A binder for this nuclear transport factor 2 family protein from Roseobacteraceae faces a chemically mixed site. Nonpolar side chains from helices, strands and loops lie beside charged and polar groups. Covering the nonpolar surface is generally favorable, but any polar group that loses its water in the process needs a new partner.

Target sequence: MEQRTEVVYRYIRALNESDLNTISDLFSDTVVALDPVGTKRIDGRAALLEFFKNGPFTRSIHAELEGQVRLAGNSAAFAFIAHSDGKEMHIIDVFEFDEHNQIAKLLAYWSNANVVNLD

Starting nanobody: QVQLQESGGGLVQAGGSLRLSCAASGRTDSNYDMGWFRQAPGKEREFVAAVQWFWGNKYNADSVKGRFTISRDNAKNTVSLQMNSLKPEDTAVYYCAAFDDSPFEAENVAYWGQGTQVTVSS

The predicted pose of the binder on its target:
């Protein structure tokens, strides 16, 4: 089992559990995140933790992978669905890993165009 | 279909604080990201802050980072902008905005408010 694929599984579980400690463990202290791509970048682990704490982790969210994690070079790409408040968001993330297999870059692809109302 | 109404603008001395509020009415389902732009005399309208609808993520322009805080009250369908440590260069008309989509740029705004004047004197 590729260690980087396990990082993705841990990330999805962390989203489901609002687990800031796991997020902190998975990401490099010098991480750069675009969440979503097209918005102002987030620099550093501390800023990323605040981003999760004050955003996604204030919601009741259930995340599930769509298909398999795809590995290439120092990167993993994966699709997942996030469910919240009777709606679901379809997301693609790309992680780039550093030499310690921590996430050094996060690119998240989503927008309101990727929301489906569930009833 | 959506109407946006700002409040809370006014005159304040440098270093002071103001809180802007924006109420949305009409067809107000929860699909819009909400934010603020501002326009100073002789300048183009510029992004200030936004809060994403689905995740609740917050975004700020560099010029206001650490001083302005955007928040959203889902129960009242309102968005607020707490402006601290105000400077004369923050003087502008502030517009509430509802975005169809990201990125948070003027061309992605579906609905604009009428604007509220903020004047910061030294």
């Amino acid at each position: 089992m590729e260690q980087r694929t396990e990082v993705v599984y841990r990330y999805i579980r962390a989203l489901n559990e609002s687990d800031l400690n796991t997020i902190s463990d998975l990401f490099s202290d010098t991480v750069v995140a675009l969440d979503p791509v097209g918005t102002k970048r987030i620099d550093g682990r501390a800023a990323l933790l605040e981003f999760f704490k004050n955003g996604p982790f204030t919601r009741s969210i259930h995340a599930e992978l769509e298909g398999q994690v795809r590995l290439a070079g120092n990167s993993a790409a994966f699709a997942f669905i996030a469910h919240s408040d009777g709606k679901e968001m379809h997301i693609i993330d790309v992680f780039e890993f550093d030499e310690h297999n921590q996430i050094a870059k996060l690119l998240a692809y989503w927008s309101n165009a990727n929301v489906v109302n569930l009833d | 279909q959506v109407q946006l109404q700002e409040s809370g603008g006014g005159l304040v001395q440098a270093g002071g604080s103001l809180r802007l509020s924006c109420a949305a009415s009409g067809r107000t389902d929860s699909n819009y990201d909400m934010g603020w732009f501002r326009q100073a005399p002789g300048k183009e309208r510029e992004f200030v802050a936004a809060v994403q609808w689905f995740w609740g993520n917050k975004y700020n322009a560099d010029s206001v980072k650490g001083r302005f805080t955007i928040s959203r009250d889902n129960a009242k369908n309102t968005v607020s902008l707490q402006m601290n440590s105000l400077k004369p260069e923050d003087t502008a008309v502030y517009y509430c905005a509802a975005f169809d989509d990201s990125p948070f740029e003027a061309e992605n705004v579906a609905y604009w408010g009428q604007g509220t004047q903020v004047t910061v004197s030294s």

Residues are numbered sequentially along each chain, not by an antibody scheme, and CDR1 to CDR3 are the nanobody's binding loops. All structures here, and all judgments of whether a swap strengthens, weakens or maintains binding, are computed rather than measured. Each trial makes one swap in the current lead, which at first is the starting nanobody.

## Trial 1: P103→F

For P103→F, the model expects binding to hold. This CDR3 proline only grazes target G38, whereas phenylalanine rests against it. Elsewhere, binder F54 gains target V115 and binder W55 loses target I91. A glycine offers a ring little to bury, which may explain the even result. Proline stays.

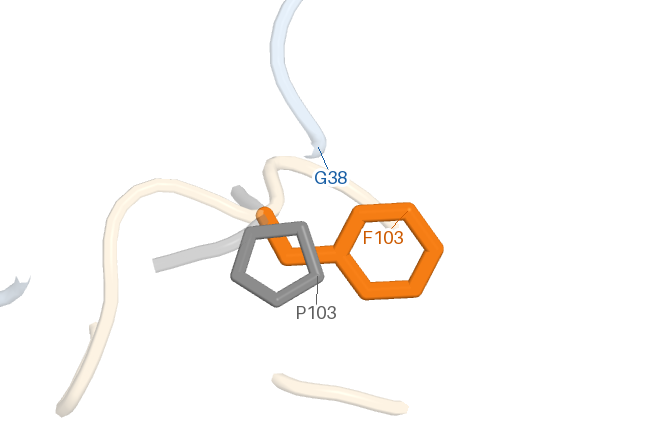
P103→F beside target G38, with the old side chain gray, the new one orange and the target blue. These views use one predicted model apiece and draw its polar contacts as dashes; the text counts only contacts that most of the models share.

## Trial 2: S102→H

After S102→H, the predicted affinity is higher. The CDR3 serine scarcely reaches target P36, while histidine lies against P36, T39 and W110. Binder F54, W55 and D101 also pick up target V115, M89 and S111, respectively. The gain may come from the ring itself or from this wider settling of the interface. The swap enters the current lead.

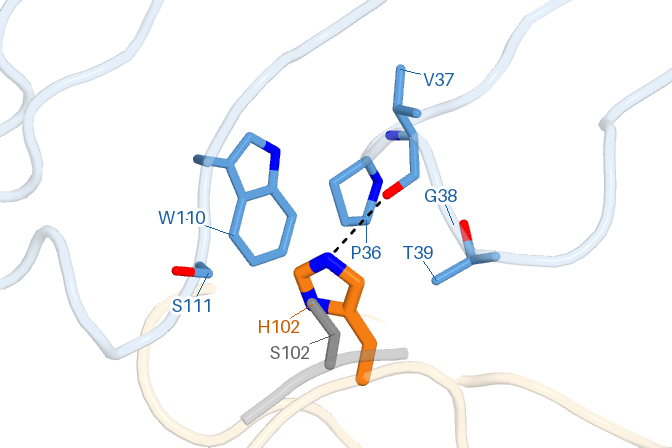
S102→H with target P36, T39, W110 and S111.

## Trial 3: W55→D

When W55→D is modeled, the complex is destabilized. This CDR2 tryptophan spans a nonpolar target patch made of P56, I61, A82, M89, I91 and W110. Aspartate keeps only P56 and W110, and two binder hydrogen bonds to target N112 disappear while one forms. The likely cost is lost packing, together with a charge in greasy surroundings. Tryptophan stays.

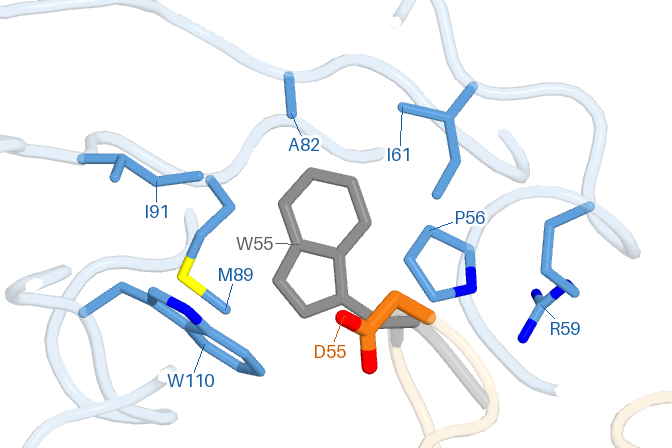
W55→D with target P56, I61, A82, M89, I91 and W110.

## Trial 4: W55→N

For W55→N, binding is expected to fall. No reliable bound arrangement emerges, so there are no new contacts to interpret. Since asparagine is neutral, the result suggests that aspartate's charge is not the whole problem and that the large indole ring matters in itself. The swap is dropped.

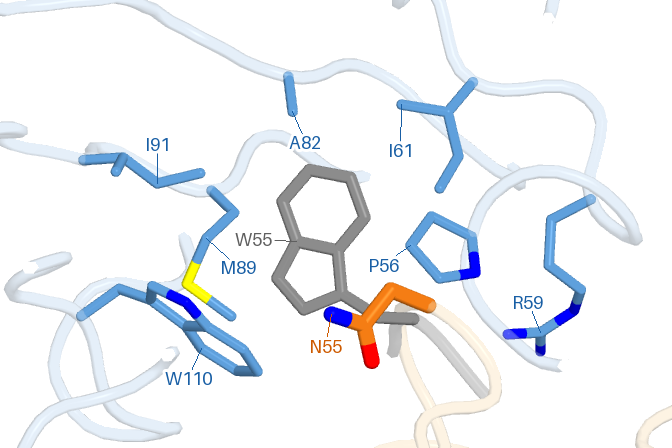
W55→N with target P56, I61, A82, M89, I91 and W110.

## Trial 5: W53→N

After W53→N, the computed affinity is higher. In CDR2, W53 leans on target K87 and V115 and makes a backbone hydrogen bond to R59. Asparagine instead hydrogen-bonds to target K87 and N112. In CDR1, N31 now bonds to target K87 and covers V115, and the D29 backbone bonds to target N117, although binder Q52 loses target W110 and N112.

A small amide seems to suit these polar neighbors, and may leave room for CDR1 to approach. The current lead now carries H102 and N53.

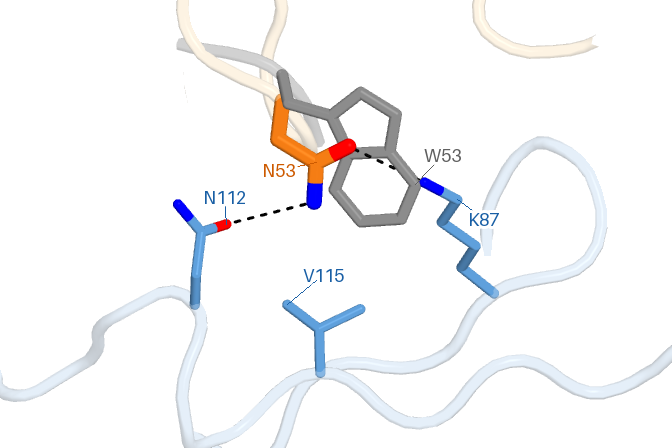
W53→N with target K87, N112 and V115.

## Trial 6: F54→L

When F54→L is modeled, the complex is less stable. The CDR2 phenylalanine lies across target strand residues A82, S84, K87, E88, M89 and V115. Leucine preserves the backbone hydrogen bond to target R59 but touches only M89 and W110, and binder N53 loses its bond to target K87. A shorter, branched side chain apparently cannot cover what the flat ring does. Phenylalanine stays.

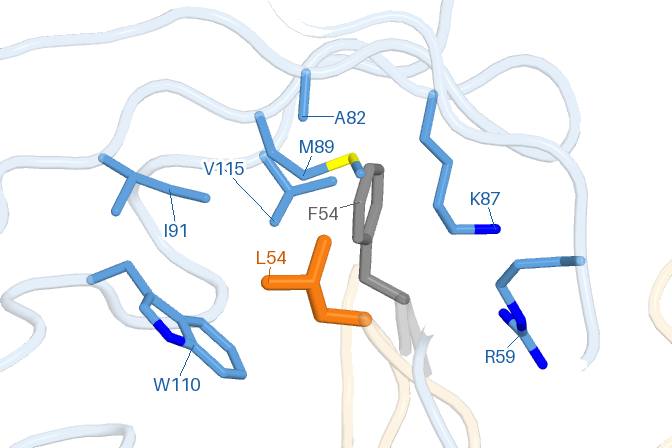
F54→L with target R59, K87, M89, W110 and V115.

## Trial 7: F54→K

For F54→K, the model expects binding to fall sharply. Lysine gives up the bond to target R59 and most of the ring's contacts, lying instead against M89, I91 and W110. Binder W55 also loses target A82 and I91. The swap probably brings a charge into the nonpolar patch while disturbing the tryptophan there, and it is dropped.

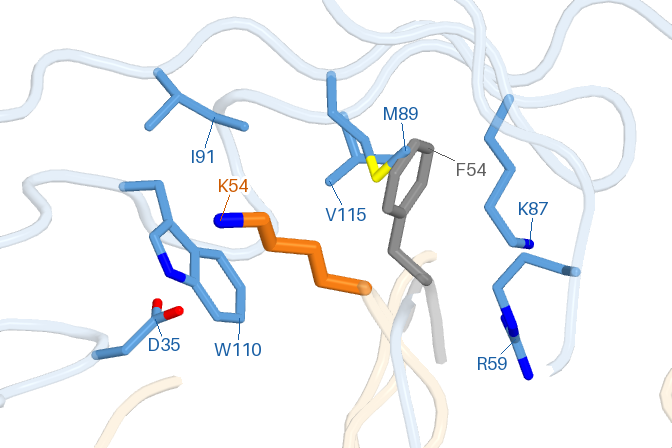
F54→K with target R59, M89, I91 and W110.

## Trial 8: N57→R

After N57→R, the predicted affinity is about the same. This CDR2 asparagine rests on target F51 and hydrogen-bonds to its backbone. Arginine does both and also reaches target G55. That small addition may be offset by the cost of ordering a long, flexible side chain. The current lead keeps asparagine.

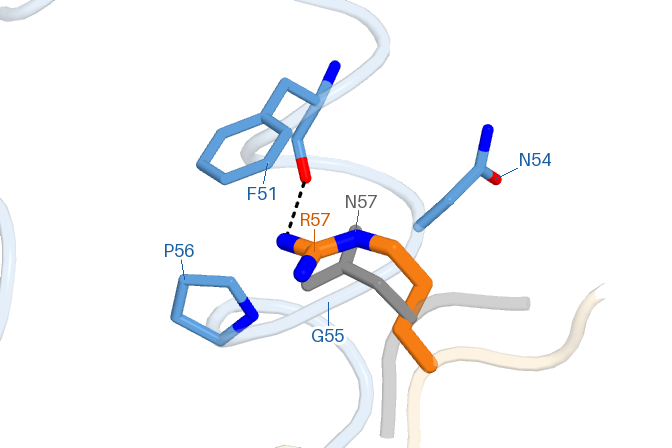
N57→R with target F51, N54, G55 and P56.

## Trial 9: N57→L

When N57→L is modeled, stability is essentially unaffected. Leucine forfeits the hydrogen bond but sits against target F51, G55 and W110, and binder Q52 regains target W110. Nonpolar contact seems to compensate for the polar one, suggesting a tolerant position. Asparagine again stays.

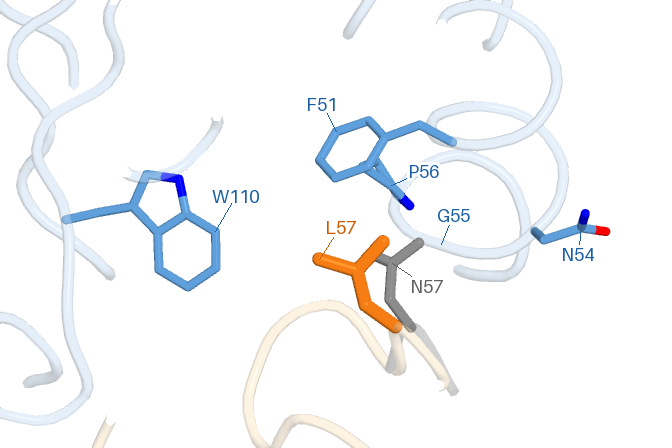
N57→L with target F51, G55 and W110.

## Trial 10: W55→M

For W55→M, the model expects weaker binding. Of the nonpolar target patch, methionine reaches only I61 and W110, and the backbone hydrogen bond that W55 now makes to target R59 is gone. Binder D29 and N53 lose their hydrogen bonds too. Hydrophobicity alone appears insufficient, perhaps because the broad, rigid indole also steadies its neighbors. Tryptophan is retained.

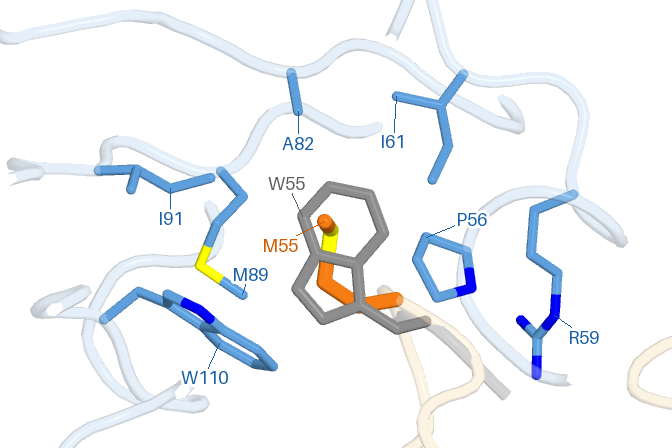
W55→M with target P56, R59, I61, M89 and W110.

## Trial 11: F54→W

After F54→W, the computed affinity is lower. The larger ring keeps most of phenylalanine's contacts, exchanging target V115 for W110. However, binder N53 loses its bond to target K87, and binder W55 loses target A82. The extra bulk plausibly displaces both neighbors in the loop, and the swap is dropped.

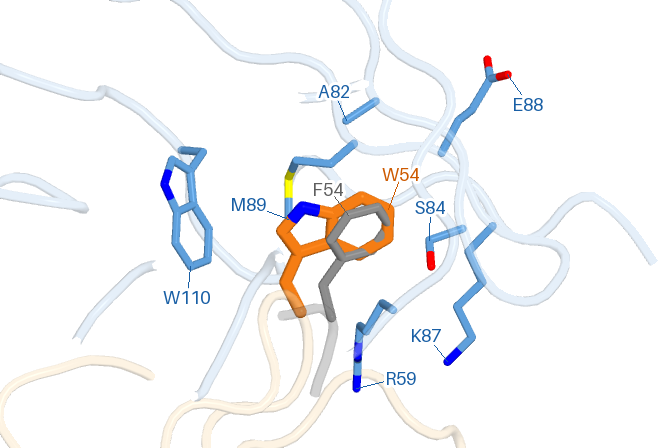
F54→W with target A82, S84, K87, E88, M89 and W110.

## Trial 12: F54→H

When F54→H is modeled, the complex is destabilized. Histidine keeps the backbone bond to target R59 and still meets S84, K87 and M89, but no longer A82, E88 or V115. Binder W55 also loses target I91. This ring is probably too small and polar for the surface, and phenylalanine stays.

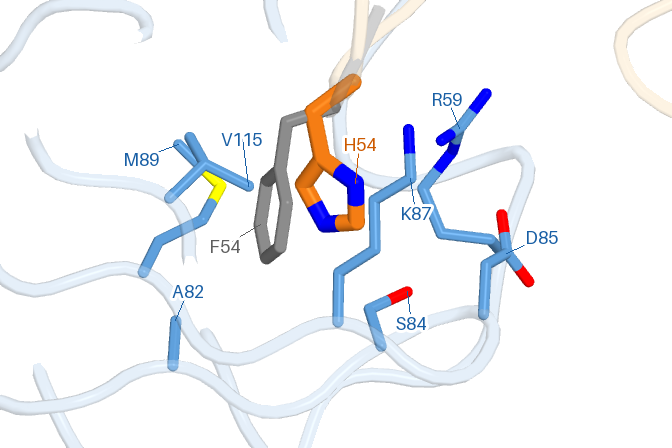
F54→H with target R59, A82, S84, K87, M89 and V115.

## Trial 13: H102→S

For H102→S, binding is expected to hold. Restoring the original serine reduces the packing against target P36 and T39 to a light touch. Meanwhile, binder F54 gains target H83, and framework N74 hydrogen-bonds to target D85. These gains may compensate, or histidine may matter less once N53 is present: the value of a swap can depend on its background. The current lead keeps histidine.

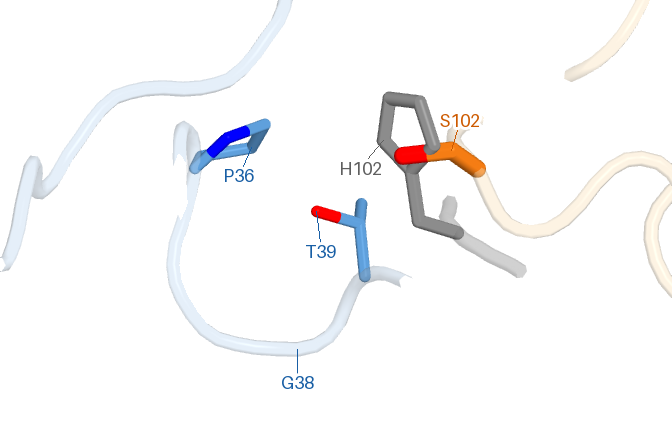
H102→S with target P36, G38 and T39.

## Trial 14: F54→D

After F54→D, the predicted affinity is much lower. The model cannot place this variant on the target with confidence, so contacts offer no explanation. Presumably a short carboxylate both vacates the surface under the ring and resists giving up its water. The swap is dropped.

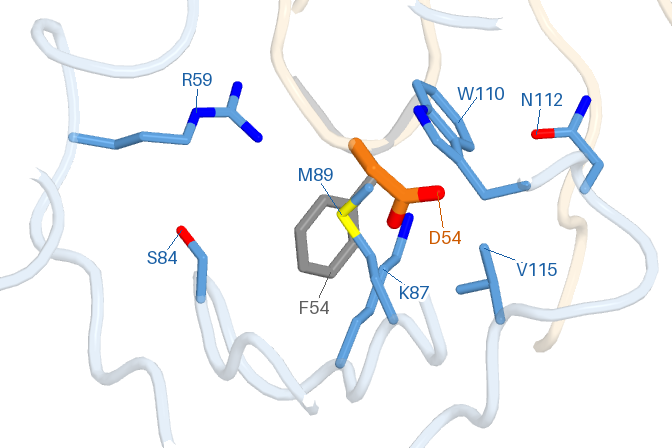
F54→D with target R59, S84, K87, M89 and V115.

## Trial 15: Q52→Y

When Q52→Y is modeled, the complex is stabilized. In the current lead, this CDR2 glutamine only brushes target P36 and W110. Tyrosine settles against W110 with no other contacts changing. Its rigid aromatic ring likely gives the target's indole a better partner than a flexible amide does. Y52 joins N53 and H102 in the current lead.

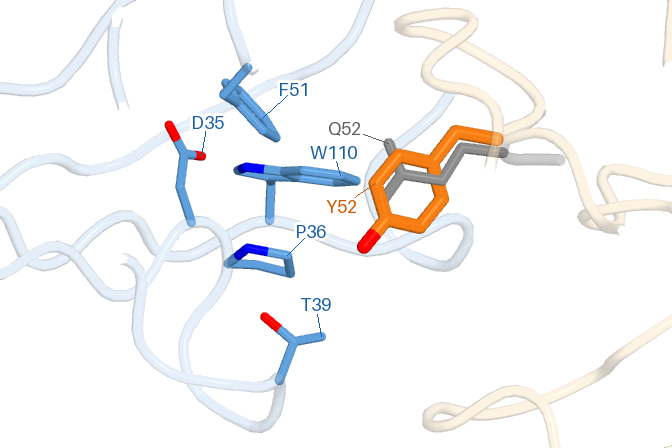
Q52→Y with target D35, P36, T39, F51 and W110.

## Trial 16: W55→R

For W55→R, the model expects binding to fall steeply. Arginine forms a salt bridge with target D35 and still touches M89 and W110, but abandons P56, I61, A82, I91 and the backbone bond to R59. One ion pair seemingly cannot repay the lost packing and the cost of removing water from two charges. Tryptophan stays.

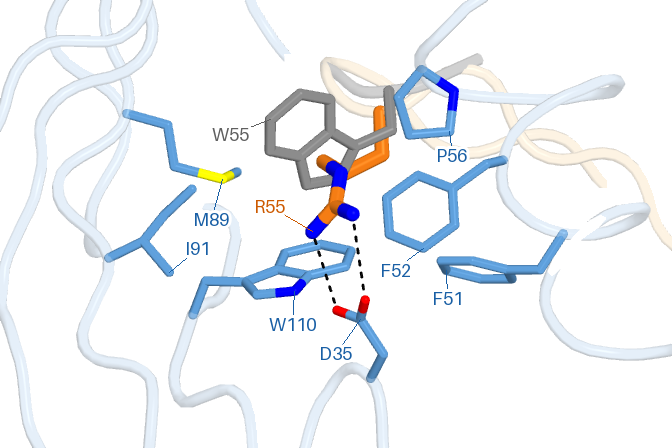
W55→R with target D35, P56, M89, I91 and W110.

## Trial 17: P103→R

After P103→R, the predicted affinity is higher. The proline has no persistent target contact at this stage, and arginine merely skims target G38, so the contacts do not explain the gain. Altered CDR3 flexibility or longer-range attraction to the acidic target is possible, but both are conjecture. R103 enters the current lead.

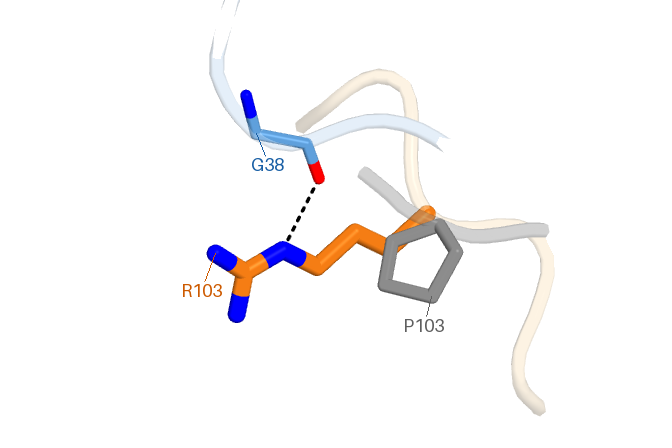
P103→R beside target G38.

## Trial 18: F54→N

When F54→N is modeled, the complex is strongly destabilized. Of the target strand surface beneath phenylalanine, asparagine retains only M89, and the backbone bond to R59 disappears. Binder W55 also loses target I61 and A82, again suggesting that the two adjacent rings support each other. The swap is dropped.

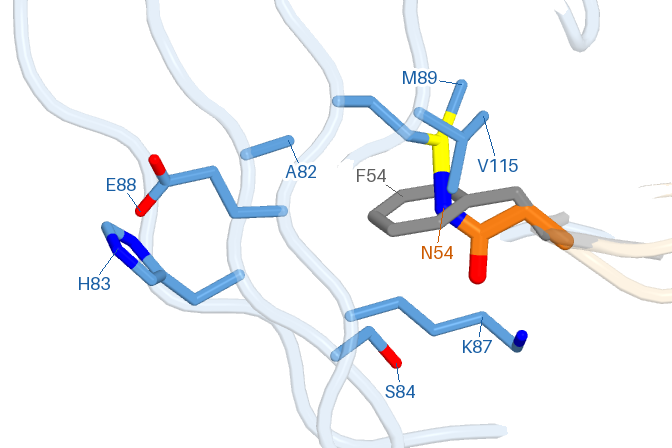
F54→N with target A82, H83, S84, K87, E88, M89 and V115.

## The resulting design

The best design carries Q52→Y, W53→N, S102→H and P103→R. It is predicted to bind far better than the starting nanobody, and its interface is modeled with confidence.

Final sequence: QVQLQESGGGLVQAGGSLRLSCAASGRTDSNYDMGWFRQAPGKEREFVAAVYNFWGNKYNADSVKGRFTISRDNAKNTVSLQMNSLKPEDTAVYYCAAFDDHRFEAENVAYWGQGTQVTVSS

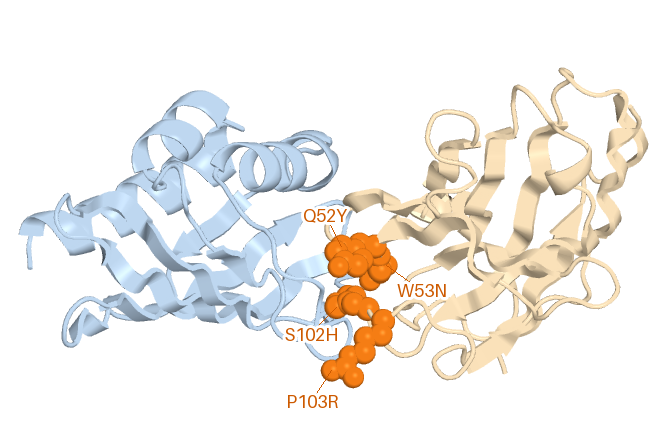
The whole final complex, with the target pale blue, the binder pale orange and the side chains that differ from the start as orange spheres.

The predictions favor a binder built around two adjacent CDR2 rings. Phenylalanine at 54 covers the target's strands, tryptophan at 55 spans the nonpolar patch that includes I61, M89 and I91, and both make backbone hydrogen bonds to target R59. Beside them, the model prefers tyrosine at 52 against target W110 and a small amide at 53 that bonds to target K87 and N112, with CDR1 adding further hydrogen bonds.

The edges appear more forgiving. Binder position 57 accepts asparagine, arginine or leucine. Histidine at 102 is favored in the starting background but is about equal to serine later, and arginine at 103 is favored for reasons the contacts leave open.

What the predictions advise against is replacing either central ring. Every substitute tried lowers computed binding, including aliphatic side chains and, at 54, a smaller or larger aromatic. Most to be avoided are lysine, aspartate or asparagine at 54, and arginine at 55, even with the salt bridge it offers.